# An antibody against a YopX domain protein

How does an antibody hold a surface that mixes exposed aromatic rings, charged side chains and open loop backbone? Rings need cover from water, while charges and backbone groups need partners to replace the water they give up. This is the problem posed by our target, a YopX domain-containing protein from Eubacteriales Family XIII. Incertae Sedis. Every structure and outcome here is computed, and nothing has been measured.

Target: MAIKKISLKIKKHEEPDAIVGAWLTQKDLKEIEASVGEFIYASIGWSGSKSCRAKILGILPESEAGTVGLTEDRIYEGNFKEGETCRVWKHTIWF

Starting antibody Fv: VH: EVQLQQSGAELVRAGSSVKMSCKASGYNFTFFYMNWVKQRPGQGLEWIGYIDPLDGVTKYNEKFKGKTTLTVDKSSSTAYMQLRSLTSEDSAVYFCARLDQEDGRYKFDYWGQGTTLTVSS VL: DIQMTQTTSSLSASLGDRVTISCRASQDVSNYLNWYQQKPDGTVKLLIYYASNLYSGVPSRFSGSGSGTDYSLTISNLEQEDIATYFCQQVKSSPATFGGGTKLEIK

The predicted pose of the binder on its target:
Amino acid sequence: MAIKKISLKIKKHEEPDAIVGAWLTQKDLKEIEASVGEFIYASIGWSGSKSCRAKILGILPESEAGTVGLTEDRIYEGNFKEGETCRVWKHTIWF
Amino acid sequence: EVQLQQSGAELVRAGSSVKMSCKASGYNFTFFYMNWVKQRPGQGLEWIGYIDPLDGVTKYNEKFKGKTTLTVDKSSSTAYMQLRSLTSEDSAVYFCARLDQEDGRYKFDYWGQGTTLTVSS
Amino acid sequence: DIQMTQTTSSLSASLGDRVTISCRASQDVSNYLNWYQQKPDGTVKLLIYYASNLYSGVPSRFSGSGSGTDYSLTISNLEQEDIATYFCQQVKSSPATFGGGTKLEIK
């Protein structure tokens, strides 16, 4: 069963008191078949050294198509820099 | 460089318990499930179970429920496996292995070097 | 549980040979089938996942094929470092299960 993935540019999303958070446009959420309240994976490369999981906390305006907003703690834990392009897909549980 | 460094060999008496470790480095520990695998000489490989380091949720092979407890310490990026009520059947090499599921095609992409457990009567 | 069978427990071949190692599942695993290499020192590495996908960094002389219940690992142009035991693994159904292994020796 194939997992739908998209490439999105990382942007720091500032939301009061939010942590472990992600924001995507409605179009991008539909593409990866995910909804607010679910988790995503974000990753660069193949080793897992630049990666995180985040909970979808909201929807970006369509003018921000092609970006994923992440809270600062996710950018730090993921070893990301703003402006890098990551692969994003919906987290699913194995078994 | 992704590495899974397992604790050293154990020689323990039957009836006791043992706890072995698997320290992860070179990647975000909470991104990947950690699996454990048993290998007895001539018996091949058996999947024991996994733990999700993000929230501590586990799944066990029914064969190993009651024998095994999996835990993690996120601050040290270390997974642990405890085996209780040891018998000679528990003598084996035990591996930790990282689950990669990026494209829904589950595989163990990195393995620890193995911990040899010898249970003496 | 899905039982995985590797009927050949050991085989010998010469450098440069092409060898094929078989793996059969007791029921359909829908290509959720991986191949691992265990060197004599005990180290284990992933070779092939999802029946035919070559893992990053694995030499192209390794390939996987098959579907349903019947799967194969092929090693072309056999090299000295290919001395190892090879295991298949299904990840379709819990519990994940492994084949019994095929030990490859070079003549």

Numbering is sequential along each chain. Each design modifies the parent sequence, meaning the best so far.

## Heavy-chain Leu99Gly

Heavy-chain Leu99, in CDR-H3, rests against target Trp94. Would Leu99Gly be worth keeping? No, predicted binding declines sharply, and no reliable pose emerges. Glycine probably uncovers the tryptophan and loosens the loop.

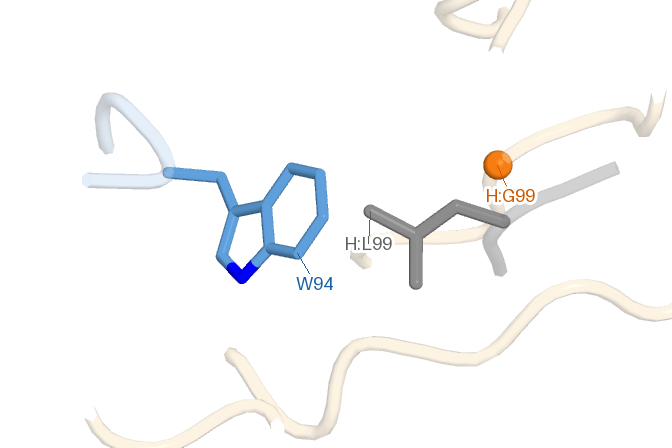
Heavy-chain Leu99Gly beside target Trp94, with the old side chain gray, the new residue orange and the target blue. Here and below, any dashes link polar atoms that lie close in one sampled model; the text follows the consensus of the predictions, so the two can differ.

## Heavy-chain Tyr27Leu, Asn28Tyr and Tyr106Ile

In CDR-H1, Tyr27 lies against target Gly48, and Asn28 hydrogen-bonds to the backbone of target Gly48 and Ser51. Heavy-chain Tyr106 meets target Trp94. Are these substitutions likely to make the binder stickier? No, it is predicted to be far less sticky, with an uncertain pose. Tyrosine may be too bulky at 28, though any of the three could be responsible.

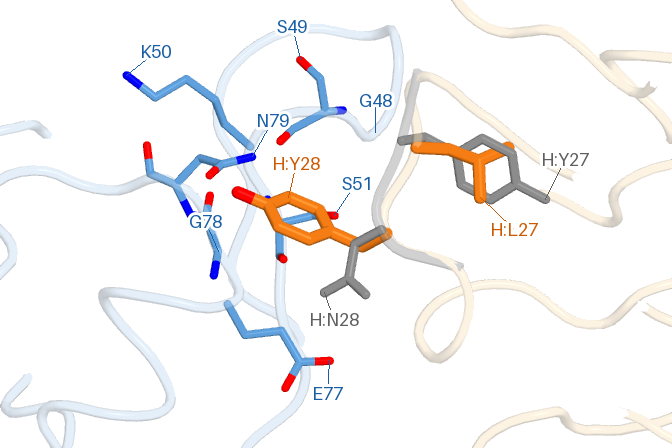
Heavy-chain Asn28Tyr and Tyr27Leu, overlaid on the parent pose near target Gly48, Ser51 and Glu77.

## Heavy-chain Glu102Ile and Tyr106Phe, light-chain Ser93Ala

Heavy-chain Glu102 forms salt bridges with target Lys5 and Arg87, and Tyr106 touches target Trp94. Light-chain Ser93 grazes target Phe95. Does the binder bind better with these changes? No, worse in the prediction.

Ile102 meets target Tyr41 and Trp89, Phe106 spreads along target Thr92 to Phe95, and Ala93 still only grazes. The pose shifts, breaking heavy-chain Asn28's backbone bonds. The added nonpolar contact apparently cannot repay the lost polar pairings.

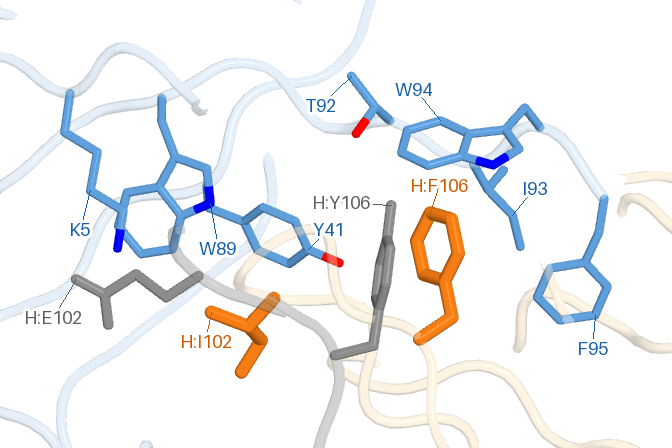
Heavy-chain Glu102Ile and Tyr106Phe with target Lys5, Tyr41, Trp89 and Trp94.

## Heavy-chain Phe31Trp and Asp103Asn, light-chain Ser94Trp

Heavy-chain Phe31 sits against target Tyr41, Ser51, Cys52, Arg53 and Trp89, while Asp103 skims the target's N-terminus. Light-chain Ser94 touches target Phe95. Is this set an upgrade? No, it is a large predicted downgrade, without a trustworthy pose. Either tryptophan may crowd an already occupied space.

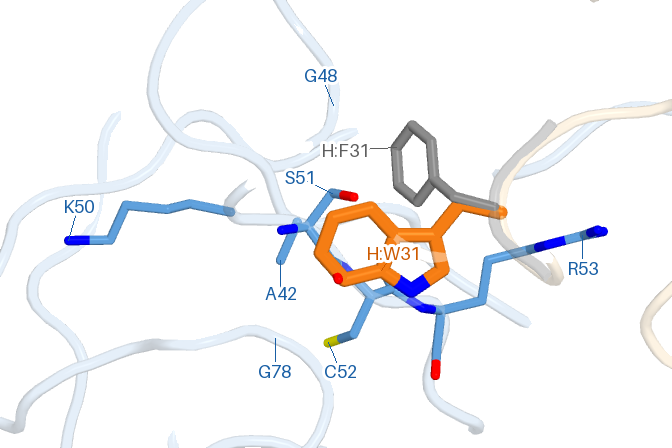
Heavy-chain Phe31Trp, overlaid on the parent pose near target Ser51, Cys52 and Arg53.

## Heavy-chain Asp52Ser

Heavy-chain Asp52, in CDR-H2, makes a salt bridge with target Arg53. Before we order Asp52Ser, does it hurt? Yes, predicted binding suffers, and the pose becomes uncertain. Neutral serine presumably cannot replace the carboxylate as the arginine's partner.

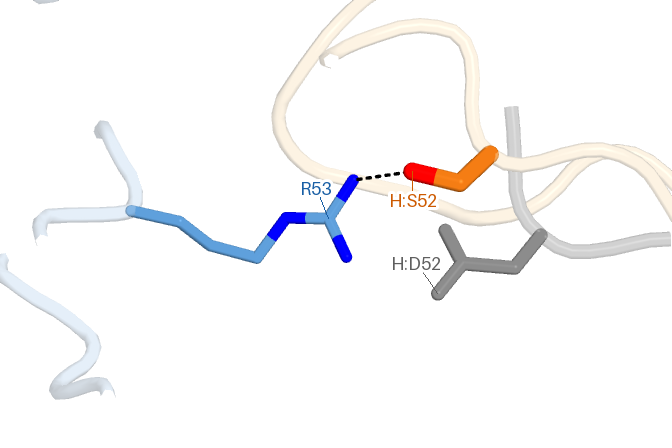
Heavy-chain Asp52Ser beside target Arg53.

## Heavy-chain Tyr50Lys and Tyr106Gly, light-chain Val91Ala

All three original residues touch target Trp94, and heavy-chain Tyr50 also bonds to its backbone. Would you expect these substitutions to help engagement? No, they should hinder it greatly, and no dependable pose appears. Together they probably dismantle the tryptophan's nonpolar enclosure.

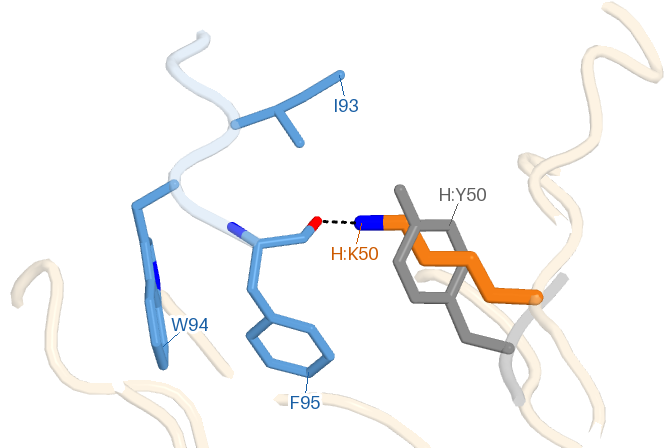
Heavy-chain Tyr50Lys near target Ile93, Trp94 and Phe95.

## Heavy-chain Phe31Gly, Tyr33Ser and Phe108Tyr

Phe31 covers the patch around target Cys52, Tyr33 brushes target Arg53 and His91 to Trp94, and Phe108 contacts target Trp94. Would this trio be worth adopting? No, modelled binding falls steeply, with no convincing pose. Two rings vanish and a hydroxyl enters nonpolar packing, but we cannot separate their effects.

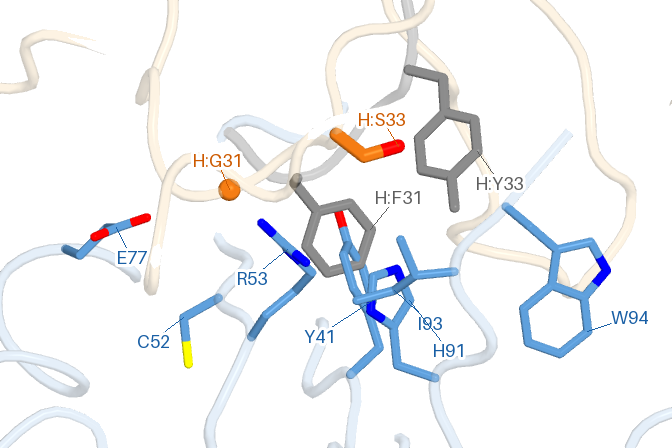
Heavy-chain Phe31Gly and Tyr33Ser near target Tyr41, Arg53, His91 and Trp94.

## Heavy-chain Tyr27Gln and Gly104Leu, light-chain Tyr32Phe

Heavy-chain Tyr27 rests on target Gly48, and Gly104 scarcely reaches target Ile3. Light-chain Tyr32 bonds to the backbone of target Met1. Is this combination likely to be stickier? Yes, the prediction says so, and it becomes the parent sequence.

Gln27 only skims the target and Phe32 has no steady contact, but Leu104 now leans on target Ile3. That hydrophobic pairing is a plausible source of the gain, though it is not tested alone.

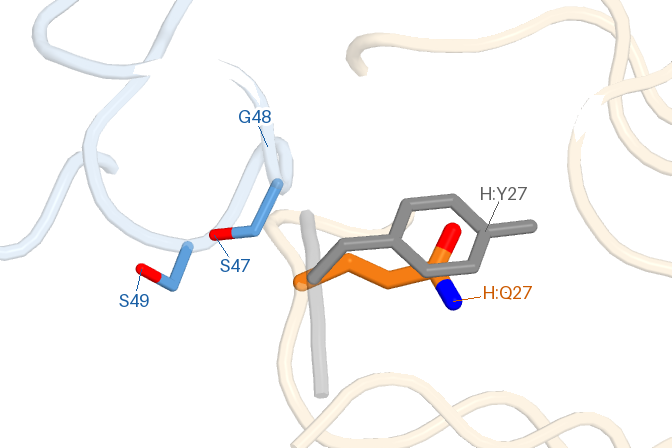
Heavy-chain Tyr27Gln beside target Ser47, Gly48 and Ser49.

## Heavy-chain Gly26Ala, Phe31Leu and Leu104Phe

Gly26 brushes target Ser47 to Ser49, Phe31 lies against target Tyr41, Ser51, Cys52 and Trp89, and Leu104 touches target Ile3. Does this design bind better? No, it is predicted to bind much worse.

Ala26 makes no steady contact, Leu31 retains target Ser51 and Cys52 and bonds through its backbone to Tyr41, and Phe104 reaches target Met1 and Ile3. Heavy-chain Asn28, however, loses its backbone bonds, suggesting that CDR-H1 is unseated.

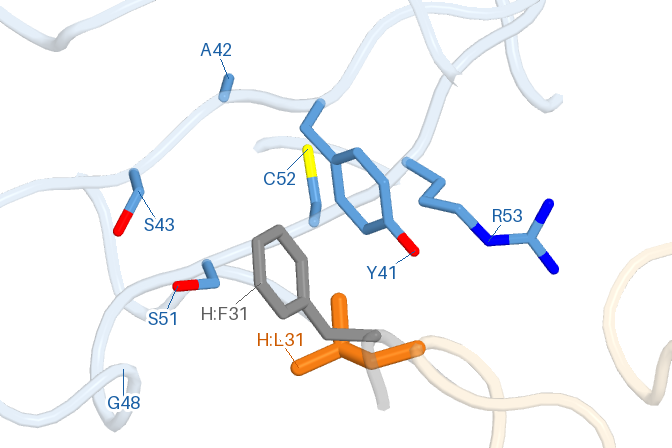
Heavy-chain Phe31Leu near target Tyr41, Ser51 and Cys52.

## Heavy-chain Tyr50Ser

In this parent, heavy-chain Tyr50 only grazes target Phe95. Is Tyr50Ser an upgrade? No, the computed downgrade is large. Ser50 gains a hydrogen bond to target Trp94, while heavy-chain Thr30 loses one to target Glu77. These contacts hardly explain so large a drop; perhaps the ring supports neighbouring loops.

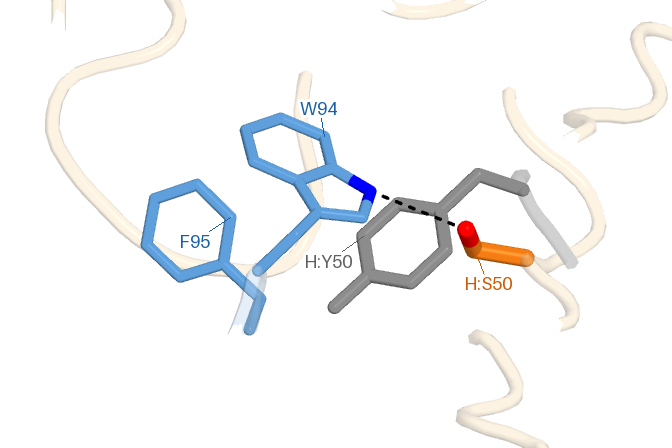
Heavy-chain Tyr50Ser beside target Trp94 and Phe95.

## Heavy-chain Tyr33Arg, Tyr106Phe and Tyr110Met

Tyr33 hydrogen-bonds to target His91, Tyr106 touches target Trp94, and Tyr110 has no steady partner. Would ordering these changes cost us binding? Yes, predicted binding suffers badly.

Phe106 keeps its contact and Met110 makes none. Arg33 bonds to target His91 and the Trp94 backbone but sits near target Arg53, so repulsion is a likely contributor. Heavy-chain Asp103 also loses a salt bridge with target Lys5.

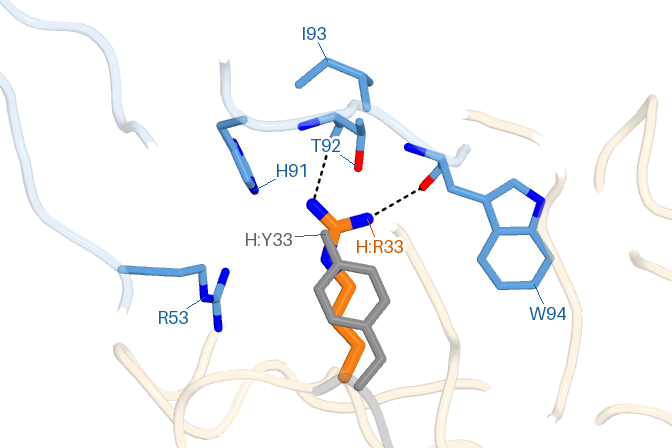
Heavy-chain Tyr33Arg near target Arg53, His91 and Trp94.

## Heavy-chain Gly26Gln, Gln27Tyr and Asn28Ser

Gly26 and Gln27 skim target Ser47 to Ser49. Asn28 bonds to the backbone of target Gly48 and Ser51 and rests against Glu77. Should these substitutions help engagement? Yes, the predicted gain is large, and this becomes the parent sequence.

Gln26 just brushes target Ser49, and the restored Tyr27 covers target Gly48 again. Ser28 keeps the backbone bonds and adds a hydrogen bond to target Glu77. Ring and hydroxyl may together seat the loop more snugly.

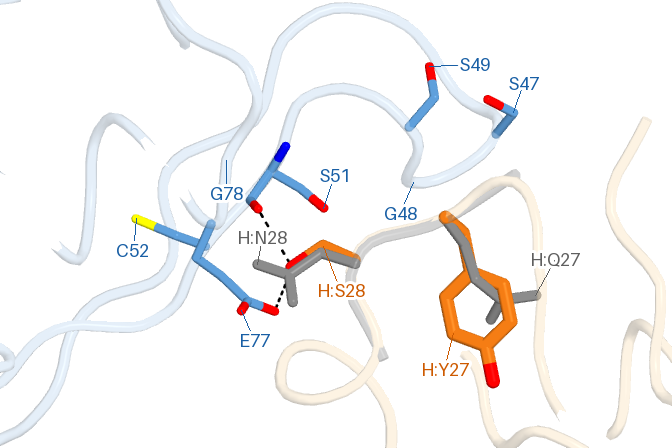
Heavy-chain Asn28Ser and Gln27Tyr near target Gly48, Ser51 and Glu77.

## Heavy-chain Gln26Gly, Thr30Ala and Tyr33Pro

Gln26 brushes target Ser49, Thr30 bonds to target Arg53 and Glu77, and Tyr33 engages target His91 and Trp94. Are these changes worth keeping? No, predicted binding declines sharply.

Gly26 still brushes the target, Ala30 keeps only its backbone bond to target Arg53, and Pro33 has no steady contact. Both lost hydroxyls may matter, and proline may also distort the loop.

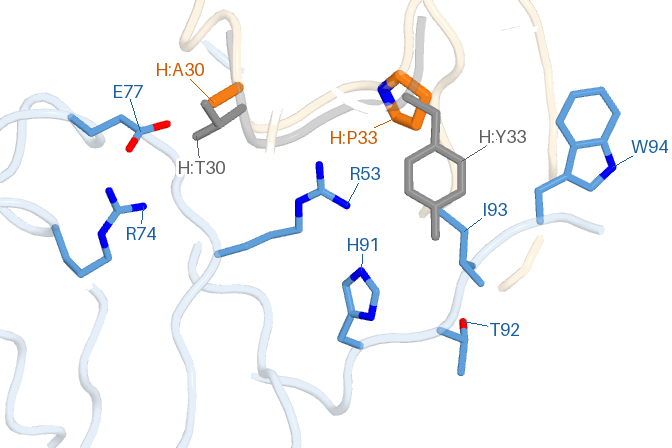
Heavy-chain Thr30Ala and Tyr33Pro near target Arg53, Glu77, His91 and Trp94.

## Heavy-chain Phe31Ala

Heavy-chain Phe31 now contacts target Tyr41, Ser43, Ser51, Cys52 and Trp89. Is Phe31Ala likely to make the binder stickier? Yes, it is predicted to, and we carry it forward.

Ala31 still touches target Ser51 and Cys52, and its backbone bonds to target Tyr41 and Arg53. Heavy-chain Ser28 trades its bond with the target Glu77 side chain for further backbone bonds. A methyl group may let the loop settle closer while retaining packing that glycine cannot offer. A side chain that touches many residues is not necessarily the best fit.

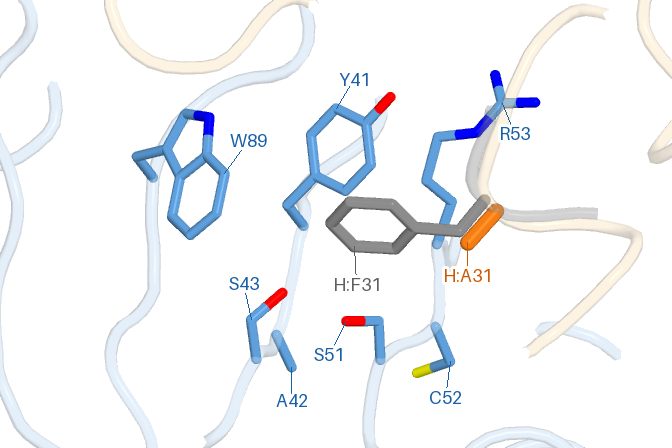
Heavy-chain Phe31Ala near target Tyr41, Ser51, Cys52 and Arg53.

## Heavy-chain Tyr27Ser, Tyr33Thr and Phe108Ile

Tyr27 covers target Gly48, Tyr33 contacts target Arg53, His91 and Trp94, and Phe108 also meets that tryptophan. Does this design bind better? No, far worse in the model.

Ser27 and Ile108 only graze the target, Thr33 loses steady contact, and heavy-chain Ser28 lets go of target Gly48. The smaller side chains probably cannot span the gaps the rings filled.

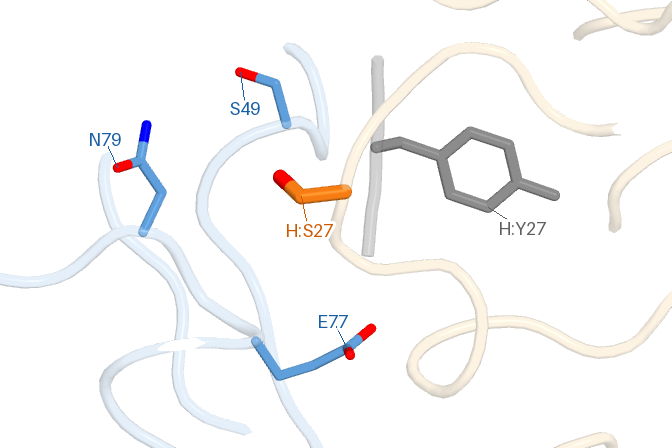
Heavy-chain Tyr27Ser near target Ser49, Glu77 and Asn79, with the parent overlaid on the new pose.

## Heavy-chain Gln101Glu

Heavy-chain Gln101 rests on target Tyr41 and bonds to the backbone of target Thr92. Is Gln101Glu an upgrade? No, it is a major predicted downgrade.

Glu101 bonds to target His91 instead, and heavy-chain Tyr33 loses its own bond to that histidine. Glutamate matches glutamine's shape but cannot donate a hydrogen bond, which may force this rearrangement.

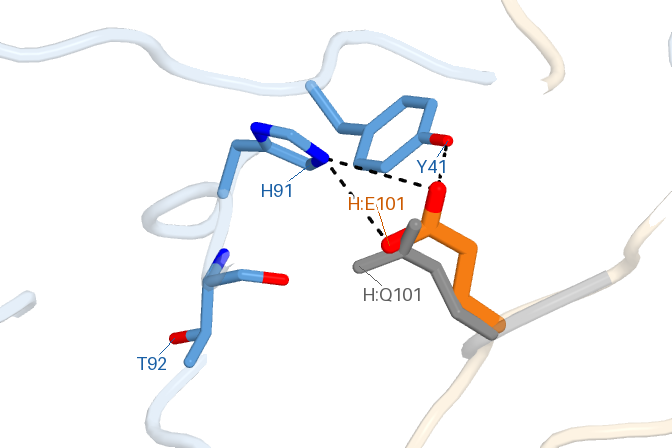
Heavy-chain Gln101Glu near target Tyr41, His91 and Thr92.

## Heavy-chain Thr30Arg and Asp103Ile, light-chain Pro95Met

Heavy-chain Thr30 bonds to target Arg53 and Glu77, and Asp103 pairs with target Lys5. Light-chain Pro95 grazes target Phe95. Before these go on order, do they hurt? Yes, predicted binding suffers greatly.

The antibody adopts a different pose, with Arg30 on target Ile19, Ile103 on target Tyr41 and Trp89, and Met95 without steady contact. Removing two polar anchors may be what releases the original arrangement.

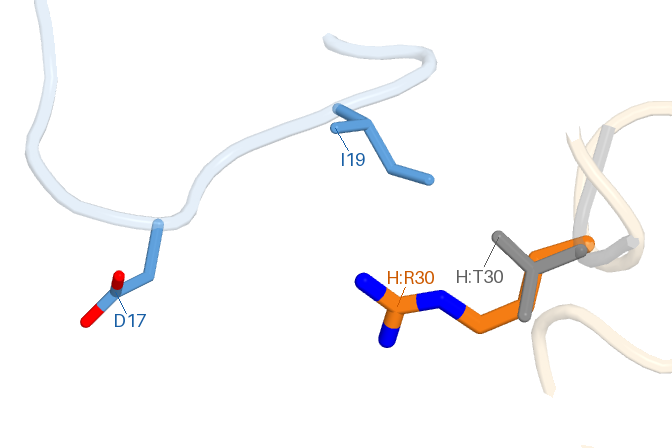
Heavy-chain Thr30Arg near target Asp17 and Ile19, with the parent overlaid on the new pose.

## What this target wants

The best design overall carries heavy-chain Gly26Gln, Asn28Ser, Phe31Ala and Gly104Leu, plus light-chain Tyr32Phe. It is predicted to bind far better than the start, with a confidently modelled interface.

Final sequence: VH: EVQLQQSGAELVRAGSSVKMSCKASQYSFTAFYMNWVKQRPGQGLEWIGYIDPLDGVTKYNEKFKGKTTLTVDKSSSTAYMQLRSLTSEDSAVYFCARLDQEDLRYKFDYWGQGTTLTVSS VL: DIQMTQTTSSLSASLGDRVTISCRASQDVSNFLNWYQQKPDGTVKLLIYYASNLYSGVPSRFSGSGSGTDYSLTISNLEQEDIATYFCQQVKSSPATFGGGTKLEIK

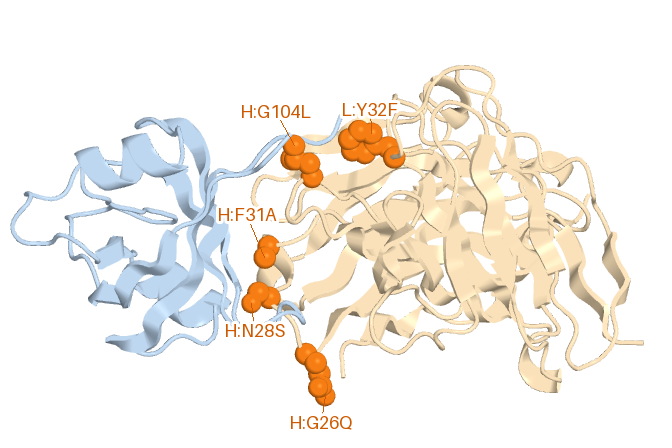
The final complex, with the target pale blue, the binder pale orange and side chains that differ from the start as orange spheres.

The predictions favor enclosing target Trp94 and Phe95 in nonpolar and aromatic side chains: heavy-chain Tyr33, Trp47, Tyr50, Leu99, Tyr106 and Phe108, with light-chain Val91 and Ala96. They also favor a close-fitting CDR-H1 along target Gly48, Ser51 and Glu77, with tyrosine at heavy-chain 27, small hydroxyl-bearing residues at 28 and 30, and alanine at 31.

Target Arg53, Lys5 and Arg87 appear to want acidic partners, supplied by heavy-chain Asp52, Glu102 and Asp103. Heavy-chain 101 does better as neutral glutamine, and leucine at 104 seems to suit target Ile3.

The predictions argue against shrinking the tryptophan's enclosure, crowding CDR-H1, placing positive charge beside target Arg53, or trading salt bridges for hydrophobic contact. The evidence is clearest at heavy-chain 31, 50, 52, 99 and 101, where substitutions are tested alone.